The target was the HicB-like antitoxin of toxin-antitoxin system domain-containing protein from Caulobacter, possibly a single domain of it.

Target sequence: MRYFAIVESHDGEYGVSFPDLPGCVAMGATPEAALSNAVLALRDWSATYLRQEPLMPTPSSEQAVRQAYEGDIAPGAALALVALERPCLRVGC

Starting antibody Fv (heavy chain H: and light chain L:, each numbered sequentially; target residues carry no prefix): VH: QVQLVESGGGVVQPGRSLRLSCAASGFTLSRSDMHWVRQTPDRGLEWVAIITAHGNYKFYADSVKGRFTISRDNYKNTLYLQMNSLRAEDTAVYFCARNSAGLRFAGAMDYWGQGTLVTVSS VL: DIQMTQSPSTLSASVGDRVTITCRASQSVYFGLAWYQQKPGKAPKLLIYKISTLQTGVPSRFSGSGSGTEFTLTISGLQPDDFVTYYCLQTFLVYTFGQGTKVEIK

Predicted complex (target, then binder):
């Protein structure tokens, strides 16, 4: 399962946010560091969410994310696709 | 000027339903994450629900899940909270609140209404 | 739900004092920590978001710090208007307020 993330500059640092997952955010000194931290944040967010909910929120398409945030995405921001780590070894995962 | 005005509070019996409204002005409600938060003197502030700008995702506190529904009417620029199967512990002042759209990393509520009182008593 | 434990519940101080309010989360909340002030009969007012970022118009005597699971609000040089109630809020997942801290004049 993969979620789009917005990678953007914040005062000499970089932040990553997930439009489909409110509050799931990470920061880093570089875009690569911020994305690495975002993988960890996504794992923790999903683990906590799934204790109380049967299913993760449905990921939005790239087009839906771009349309919703077209006027609000900072100049130089990038869209990244981040995989939720899937330890499932069953058929159909 | 950003303004949020709650209405629809009142006295109701347990097991009954009530719908709260929050009229927004000075901003486009559909472009903001919108919340309901309630408060009692003994329990303080308790977050109730969110509806997100992106995707219209809805999240609820465990205490209200299955009984309350957050929604909005973008044409009327109005947020709603449908409260079903009301209980005595749902008695509170209910606020609507906005998360600023420019602070995707904050998640914090920066504009609040004045609140509306809901009293659930037999 | 992520549990937020705020302390102390009540704090007595004098004008000019430096005070510290603490919140502890049951798990890491990353950058999702905000502080609110609430005067009696009014809606809460955002002071600090993203742990340490001051909201526009908030006096610099307010500061926030912490990481992971431990967070503090510090008020350096209490003013008469600061003797009110303060709440922390985690915003990482499914929003949880602390219990509140009432700051009272000694």
């Amino acid at each position: 399962m993969r979620y789009f993330a917005i990678v953007e500059s914040h005062d000499g640092e970089y932040g990553v946010s997930f439009p489909d997952l409110p509050g799931c955010v990470a920061m880093g000194a570089t875009p690569e560091a911020a994305l690495s931290n975002a993988v960890l944040a996504l794992r923790d967010w999903s683990a906590t969410y799934l204790r109380q909910e049967p299913l993760m929120p449905t990921p939005s398409s790239e087009q839906a994310v771009r349309q919703a945030y077209e006027g609000d995405i900072a100049p130089g921001a990038a869209l990244a696709l981040v995989a939720l780590e899937r330890p499932c070894l069953r058929v159909g995962c | 000027q950003v303004q949020l005005v709650e209405s629809g509070g009142g006295v109701v019996q347990p097991g009954r339903s009530l719908r709260l409204s929050c009229a927004a002005s000075g901003f486009t409600l559909s472009r903001s994450d919108m919340h309901w938060v309630r408060q009692t003197p003994d329990r303080g502030l308790e977050w109730v629900a969110i509806i997100t700008a992106h995707g219209n995702y809805k999240f609820y506190a465990d205490s209200v899940k299955g009984r309350f529904t957050i929604s909005r009417d973008n044409y009327k620029n109005t947020l709603y909270l449908q409260m079903n199967s009301l209980r005595a512990e749902d008695t509170a002042v209910y606020f609507c609140a906005r998360n600023s759209a420019g602070l995707r990393f904050a998640g914090a509520m920066d504009y609040w209404g004045q609140g509306t009182l809901v009293t659930v008593s037999s | 739900d992520i549990q937020m434990t705020q302390s102390p519940s009540t704090l007595s101080a004098s004008v000019g004092d430096r005070v510290t309010i603490t919140c502890r989360a049951s798990q890491s909340v990353y950058f999702g920590l905000a502080w609110y002030q609430q005067k009696p009969g009014k809606a809460p007012k955002l002071l600090i978001y993203k742990i340490s970022t001051l909201q526009t118009g908030v006096p610099s005597r307010f500061s926030g710090s912490g990481s992971g699971t431990e967070f503090t609000l510090t008020i350096s040089g209490l003013q008469p208007d600061d003797f009110v109630t303060y709440y922390c809020l985690q915003t990482f997942l499914v929003y949880t307020f602390g219990q509140g801290t009432k700051v009272e004049i000694k």

Every structure and outcome here came from computational prediction, not from an assay.

## Round 1: CDR-H2 and CDR-H3

H:G55L/H:A101P replaced residues with no steady target contact. Predicted binding favored the variant over the starting design, and both substitutions were kept. H:Leu55 brushed Ser60 and Ala64, while H:Pro101 stayed clear of the target. Leucine may have added nonpolar surface and proline may have stiffened CDR-H3, but neither was tested alone.

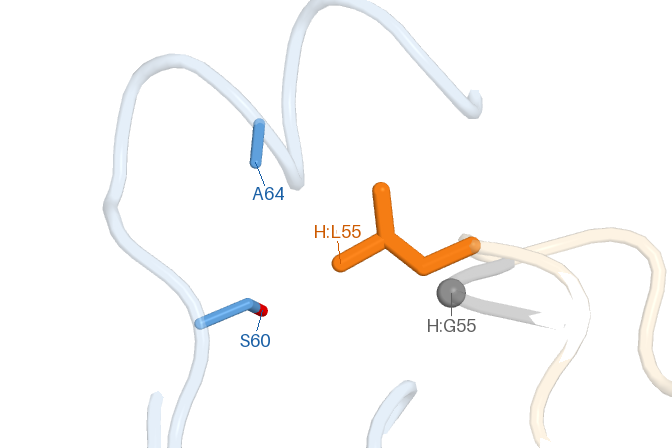
H:G55L near Ser60 and Ala64, with the old side chain gray, the new one orange and target residues blue. In every panel, a dashed line is a polar contact in that particular model; the description keeps to bonds found in a majority of the models.

## Round 2: CDR-H2, CDR-L1 and CDR-L3

H:L55Y/L:Y30N/L:Y95K changed the new leucine, a tyrosine grazing Pro22, and L:Tyr30, which lay against helical Ala41 and Asp44 and hydrogen-bonded to Asp44 and the Leu40 backbone. The complex was predicted to be far less tight than with the best design so far. H:Tyr55 rested on Ser60, L:Lys95 made no steady contact, and L:Asn30 only skimmed Val25, Ala26 and Asn37. Losing the ring's grip on the helix was a likely cost.

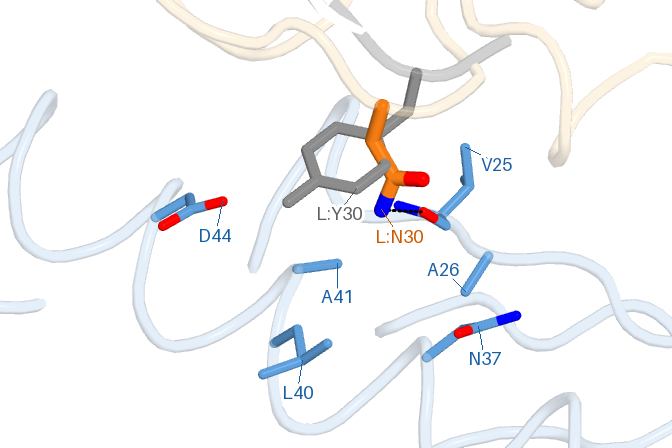
L:Y30N with Leu40, Ala41 and Asp44.

## Round 3: CDR-H2 and CDR-L3

In H:F59Y/L:T91H, the phenylalanine had nestled against Pro22, Tyr49 and Pro57, and the threonine had grazed Gly23. Introducing the pair decreased predicted affinity. H:Tyr59 kept Pro22 and Tyr49 but lost Pro57, while L:His91 still just reached Gly23. A hydroxyl may have suited this largely nonpolar patch poorly.

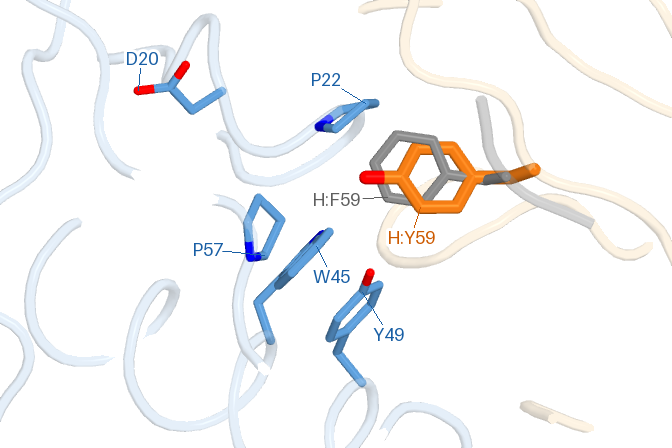
H:F59Y with Pro22, Tyr49 and Pro57.

## Round 4: CDR-H2 and CDR-L1

H:L55S/L:Y30G shrank the leucine near Ser60 and Ala64 and removed the ring against Ala41 and Asp44. The modelled outcome for target engagement was a large loss. H:Ser55 only brushed Ser60, and L:Gly30 had no steady contact. Glycine could supply neither tyrosine's packing nor its hydroxyl, again suggesting that the helix needed them.

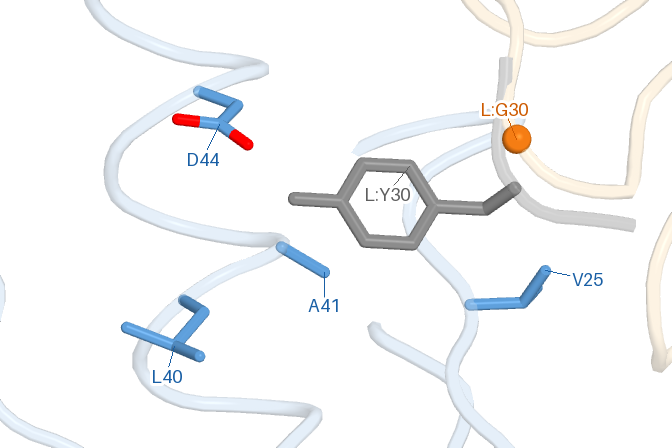
L:Y30G with Leu40, Ala41 and Asp44.

## Round 5: CDR-L2 and CDR-L3

L:K50Y/L:L93H replaced a lysine that hydrogen-bonded to His10 and formed a salt bridge with Asp11, and a leucine against Trp45, Thr48 and Tyr49. Predicted binding came out stronger, and both substitutions were carried forward. L:Tyr50 leaned on His10, L:His93 kept the leucine's partners, and H:Leu103 gained contact with Glu8, Gly15 and Ser17 on the strands. Rings beside target rings may have outweighed the lost salt bridge.

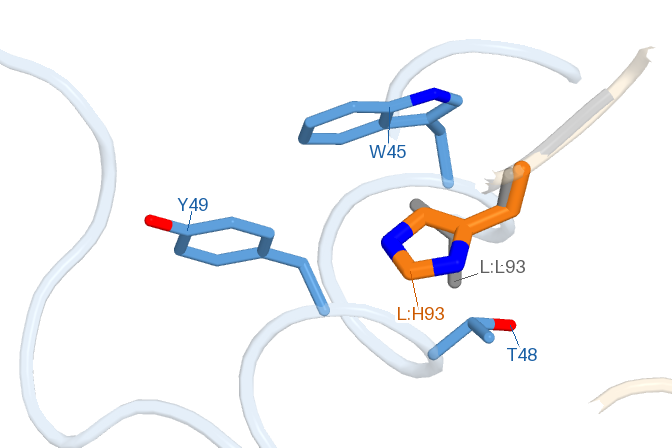
L:L93H with Trp45, Thr48 and Tyr49.

## Round 6: CDR-H3, CDR-L1 and CDR-L3

H:F105R/L:F31V/L:T91G altered a phenylalanine then lying among Ile6, Phe18, Pro19, Ala68 and Tyr69, another on Met27, and the threonine near Gly23. Predicted binding held about steady, so the variant was not adopted. H:Arg105 made no steady contact, L:Val31 touched Val25 and Met27, and L:Gly91 stayed near Gly23. New contacts from H:Phe59 to Trp45 and Pro57 may have compensated, or H:Phe105 may have contributed little.

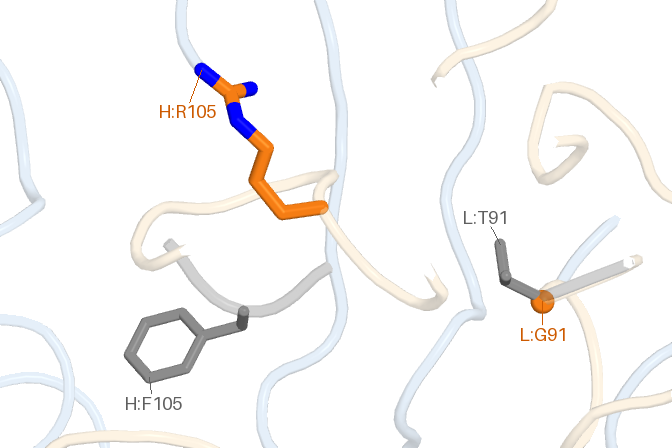
H:F105R/L:T91G, with the old binder laid onto the new pose and no target residue close enough to draw.

## Round 7: CDR-H2, CDR-L1 and CDR-L3

H:Y57F/L:Y30N/L:F92L changed a tyrosine hydrogen-bonded to Asp20, the tyrosine on the helix, and L:Phe92, which sat against Cys24, Ala41, Asp44 and Trp45 and bonded to Trp45 through its backbone. The predicted advantage went to the best design so far, by a wide margin. The pose moved, H:Phe57 lost the Asp20 bond, and L:Leu92 only skimmed its site. L:Asn30 still bonded to Asp44, suggesting that this bond could not make up for the missing rings.

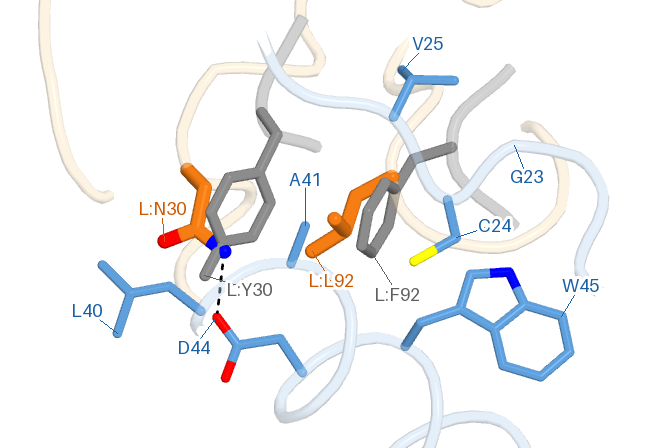
L:F92L/L:Y30N with Cys24, Ala41, Asp44 and Trp45.

## Round 8: CDR-H2 and CDR-H3

H:Y57F/H:L103V removed the hydroxyl bonded to Asp20 and shortened the leucine lying across Glu8, Gly15, Val16 and Ser17. The variant was predicted to bind less tightly than the best design so far. H:Phe57 still touched Asp20, H:Val103 lost the strands, and H:His54 let go of Pro19 and Asp20. Leaving that carboxylate without these polar partners plausibly contributed.

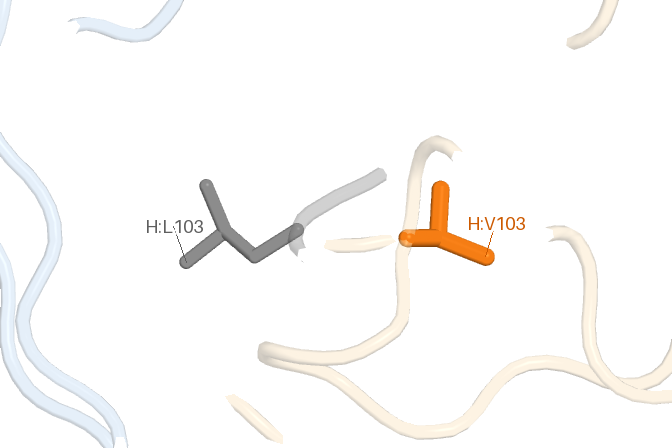
H:L103V, with the old binder laid onto the new pose and no target residue near enough to show.

## Round 9: CDR-H2 and the light framework

H:F59L/L:Y49G replaced the ring against Pro22 and Tyr49 and a framework tyrosine against His10. Introducing them sharply decreased computed affinity. H:Leu59 reached only Pro22, and L:Gly49 had no steady partner. Aromatic packing was lost at separate sites, and either could have been responsible.

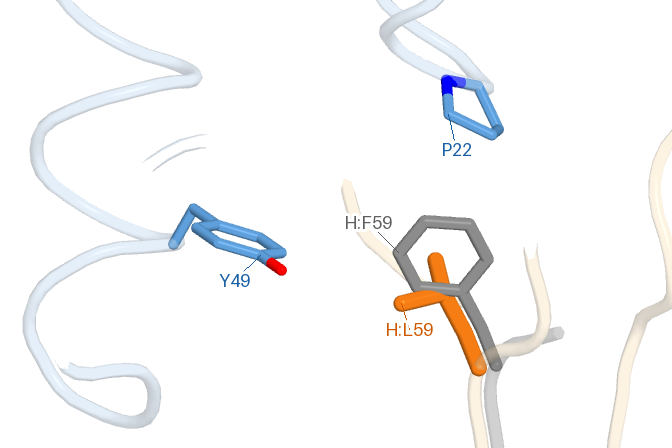
H:F59L with Pro22 and Tyr49.

## Round 10: CDR-H1, CDR-H2 and the light framework

H:R31H/H:T52S/L:Y49V changed an arginine bonded to the Gly71 backbone and salt-bridged to Asp72, a threonine on Pro22, and the tyrosine on His10. The predicted result was a large loss of engagement. H:His31 only grazed Asp72, while H:Ser52 and L:Val49 lost contact. Histidine lacks arginine's reach and dependable charge, and serine lacks threonine's methyl, so the cost was probably shared.

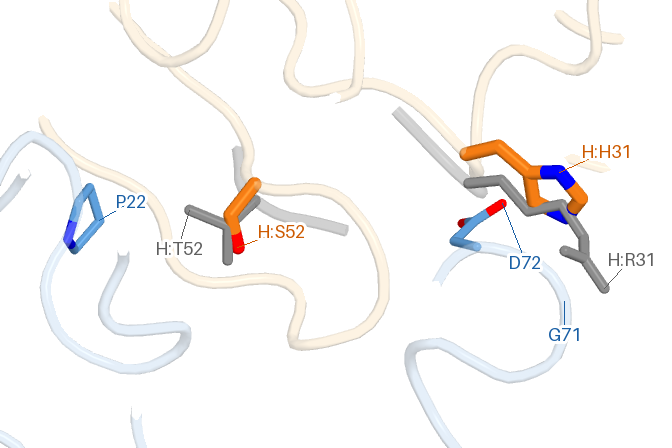
H:R31H/H:T52S with Pro22, Gly71 and Asp72.

## Round 11: CDR-L1 and CDR-L3

L:G32E/L:F92M replaced a glycine close to Val25 and the phenylalanine between Cys24 and the helix. Predicted binding came out far weaker. The complex could not be modelled reliably, so no contacts explained the result. A charged side chain crowding Val25 and the loss of the ring were both possibilities.

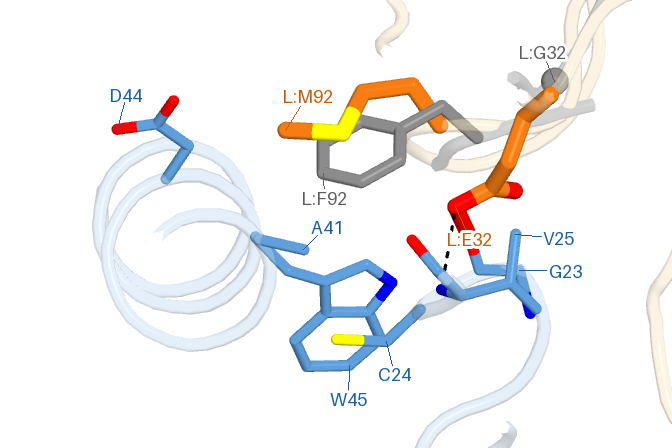
L:F92M/L:G32E with Cys24, Val25, Asp44 and Trp45.

## Round 12: CDR-H2, CDR-H3 and CDR-L3

H:Y57K/H:F105L/L:V94L changed the tyrosine bonded to Asp20, the phenylalanine near Pro19 and Tyr69, and a valine without steady contact. Predicted binding improved, and all three were kept. In a shifted pose, H:Lys57 formed a salt bridge with Asp20 and bonded to the Thr58 backbone. H:Leu105 lay on Glu8, His10, Gly15 and Val25, and L:Leu94 brushed Pro22. H:His54 left Asp20 and engaged Ala68 and Tyr69. Charge pairing and a better fit on the strands may both have helped.

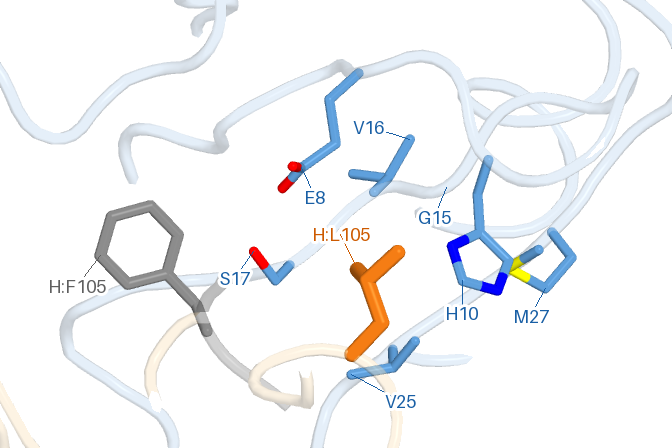
H:F105L with Glu8, His10, Gly15 and Val25, the old binder laid onto the new pose.

## Round 13: CDR-H2 and CDR-L1

H:H54R/H:F59P/L:F31L replaced the histidine against Ala68 and Tyr69 and bonded to Asp72, the ring on Pro22, Tyr49 and Pro57, and the ring on Met27. The prediction favored the best design so far. H:Arg54 formed a salt bridge with Asp72 but lost a bond to the Ala68 backbone, and L:Leu31 spread over Val25, Ala26 and Met27. H:Pro59 had no steady contact, which probably outweighed any gains.

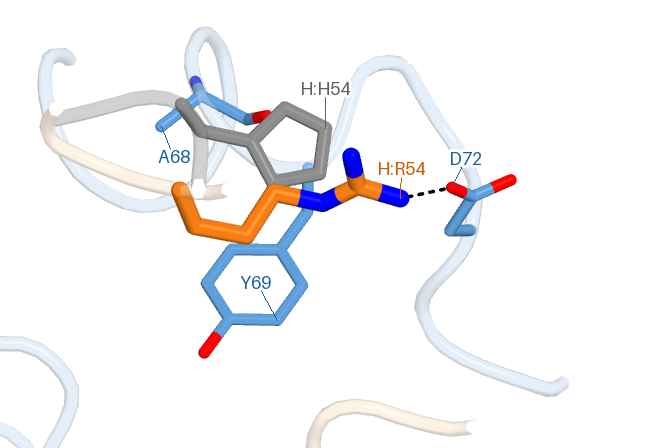
H:H54R with Ala68, Tyr69 and Asp72.

## Round 14: CDR-H2 and CDR-H3

H:L55P/H:L105F changed a leucine by now settled against Pro19, Ser60, Ala64 and Ala68, and the leucine on the strands. The modelled complex was less tight than with the best design so far. H:Pro55 lost both alanines, H:Phe105 traded His10 for Met27, and H:His54 lost its Asp72 bond. Proline was probably too short to reach that helix, though the phenylalanine may also have mattered.

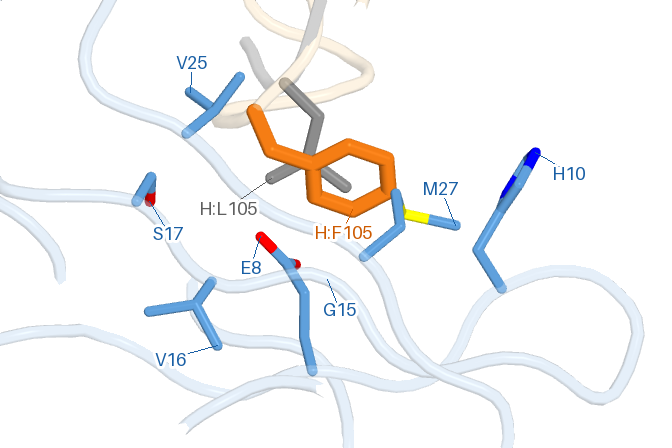
H:L105F with Glu8, His10, Gly15, Val25 and Met27.

## Round 15: CDR-H2 and CDR-L1

H:F59H/L:Q27N altered the ring on Pro22, Tyr49 and Pro57 and a glutamine hydrogen-bonded to Thr48 and Arg51. Introducing them lowered predicted affinity. H:His59 lost Pro57, and the shorter L:Asn27 kept only Arg51. A smaller, more polar ring probably covered the patch less well.

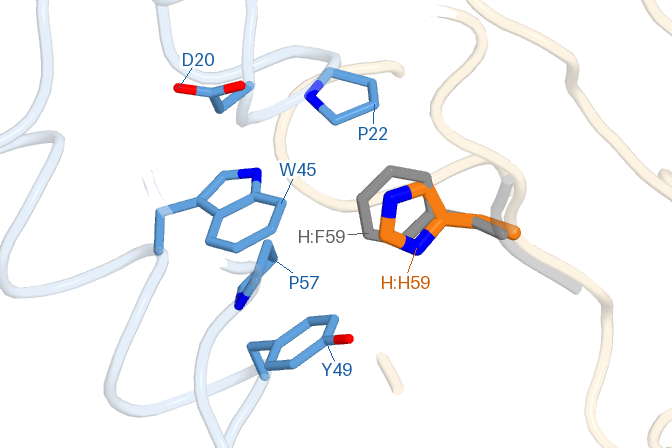
H:F59H with Pro22, Tyr49 and Pro57.

## Round 16: CDR-L3

L:F92Y/L:H93Y changed the phenylalanine against Cys24, Ala41, Asp44 and Trp45, and the histidine against Trp45, Thr48 and Tyr49. The computed outcome was essentially no change, and neither was kept. L:Tyr92 gave up some packing but hydrogen-bonded to the Ala41 and Trp45 backbones. L:Tyr93 kept the histidine's packing without its bond to the Tyr49 backbone. These trades seemed to balance.

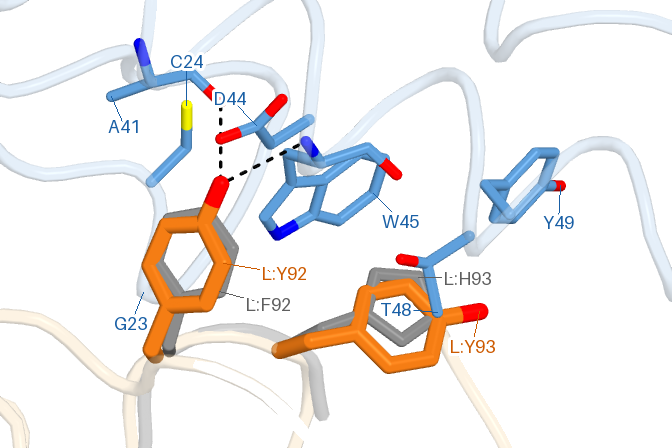
L:F92Y/L:H93Y with Ala41, Trp45, Thr48 and Tyr49.

## Round 17: CDR-H2 and CDR-L3

H:T52W/L:L94M enlarged the threonine on Pro22 and replaced the leucine grazing it. Predicted binding came out weaker than for the best design so far. H:Trp52 still touched Pro22 and L:Met94 reached Tyr49, but H:Ile50 lost Pro22, H:Leu55 lost Ala64 and H:Leu105 lost Gly15. The bulky indole may have pushed its neighbors away.

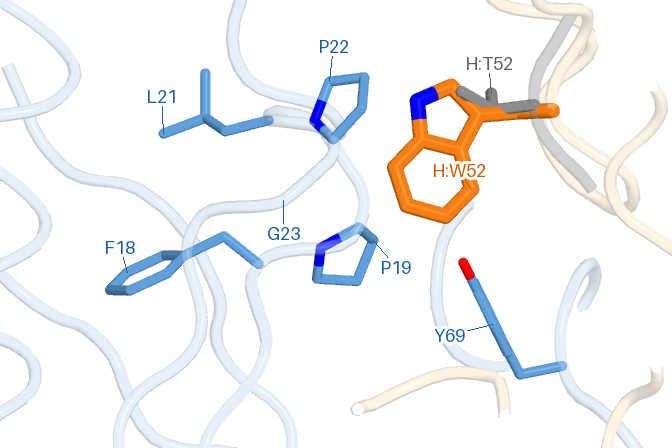
H:T52W with Pro19, Pro22 and Tyr69.

## Round 18: CDR-H2, CDR-H3 and CDR-L3

H:F59I/H:L105V/L:Y95L replaced the ring on Pro22, Tyr49 and Pro57, the leucine on the strands, and a tyrosine skimming Pro22 and Gly23. Predicted binding declined steeply. H:Ile59 kept only Pro22, while H:Val105 and L:Leu95 made no steady contact. The smaller side chains apparently could not span these surfaces, hydrophobic though they were.

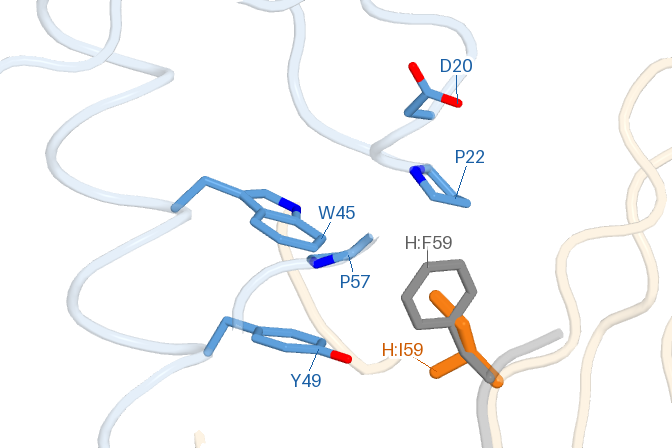
H:F59I with Pro22, Tyr49 and Pro57.

## The design and its target

The best design overall came from round 12 and carried H:G55L/H:Y57K/H:A101P/H:F105L/L:K50Y/L:L93H/L:V94L. It was predicted to bind far better than the start, with a confidently modelled interface.

Final sequence: VH: QVQLVESGGGVVQPGRSLRLSCAASGFTLSRSDMHWVRQTPDRGLEWVAIITAHLNKKFYADSVKGRFTISRDNYKNTLYLQMNSLRAEDTAVYFCARNSPGLRLAGAMDYWGQGTLVTVSS VL: DIQMTQSPSTLSASVGDRVTITCRASQSVYFGLAWYQQKPGKAPKLLIYYISTLQTGVPSRFSGSGSGTEFTLTISGLQPDDFVTYYCLQTFHLYTFGQGTKVEIK

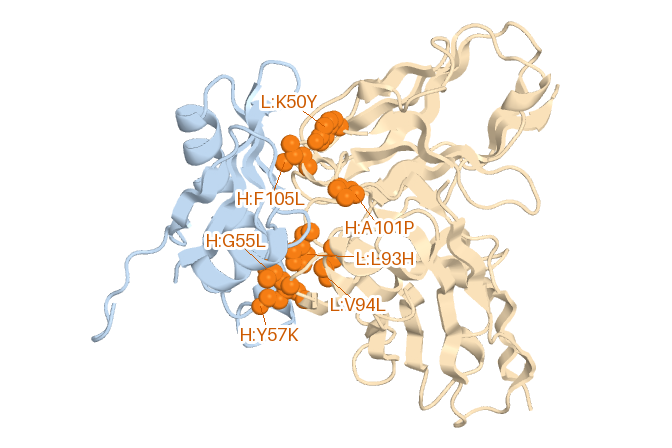
The whole final complex, with the target pale blue, the binder pale orange and side chains that differ from the start as orange spheres.

Every round combined substitutions, so preferences at single positions remained inferences. The predictions most consistently favored aromatic cover for the Leu40 to Tyr49 helix and the nearby Pro22 loop: tyrosine at L:30 against Ala41 and Asp44, phenylalanine at H:59 against Pro22 and Tyr49, and phenylalanine or tyrosine at L:92 against Trp45. Histidine or tyrosine suited L:93.

They also favored positive partners for the target's acids, with H:Lys57 at Asp20, H:Arg31 at Asp72 and H:Arg104 at Glu8, although the last was never varied. Leucine fitted H:55 beside Ala64 and Ala68 and H:105 on the strands, while tyrosine suited L:50 beside His10 and compact threonine suited H:52 on Pro22.

The predictions disfavored every variant that replaced H:Phe59, L:Tyr30 or L:Tyr49, removed the ring at L:92, or put phenylalanine at H:57, where it left Asp20 without a bonding partner.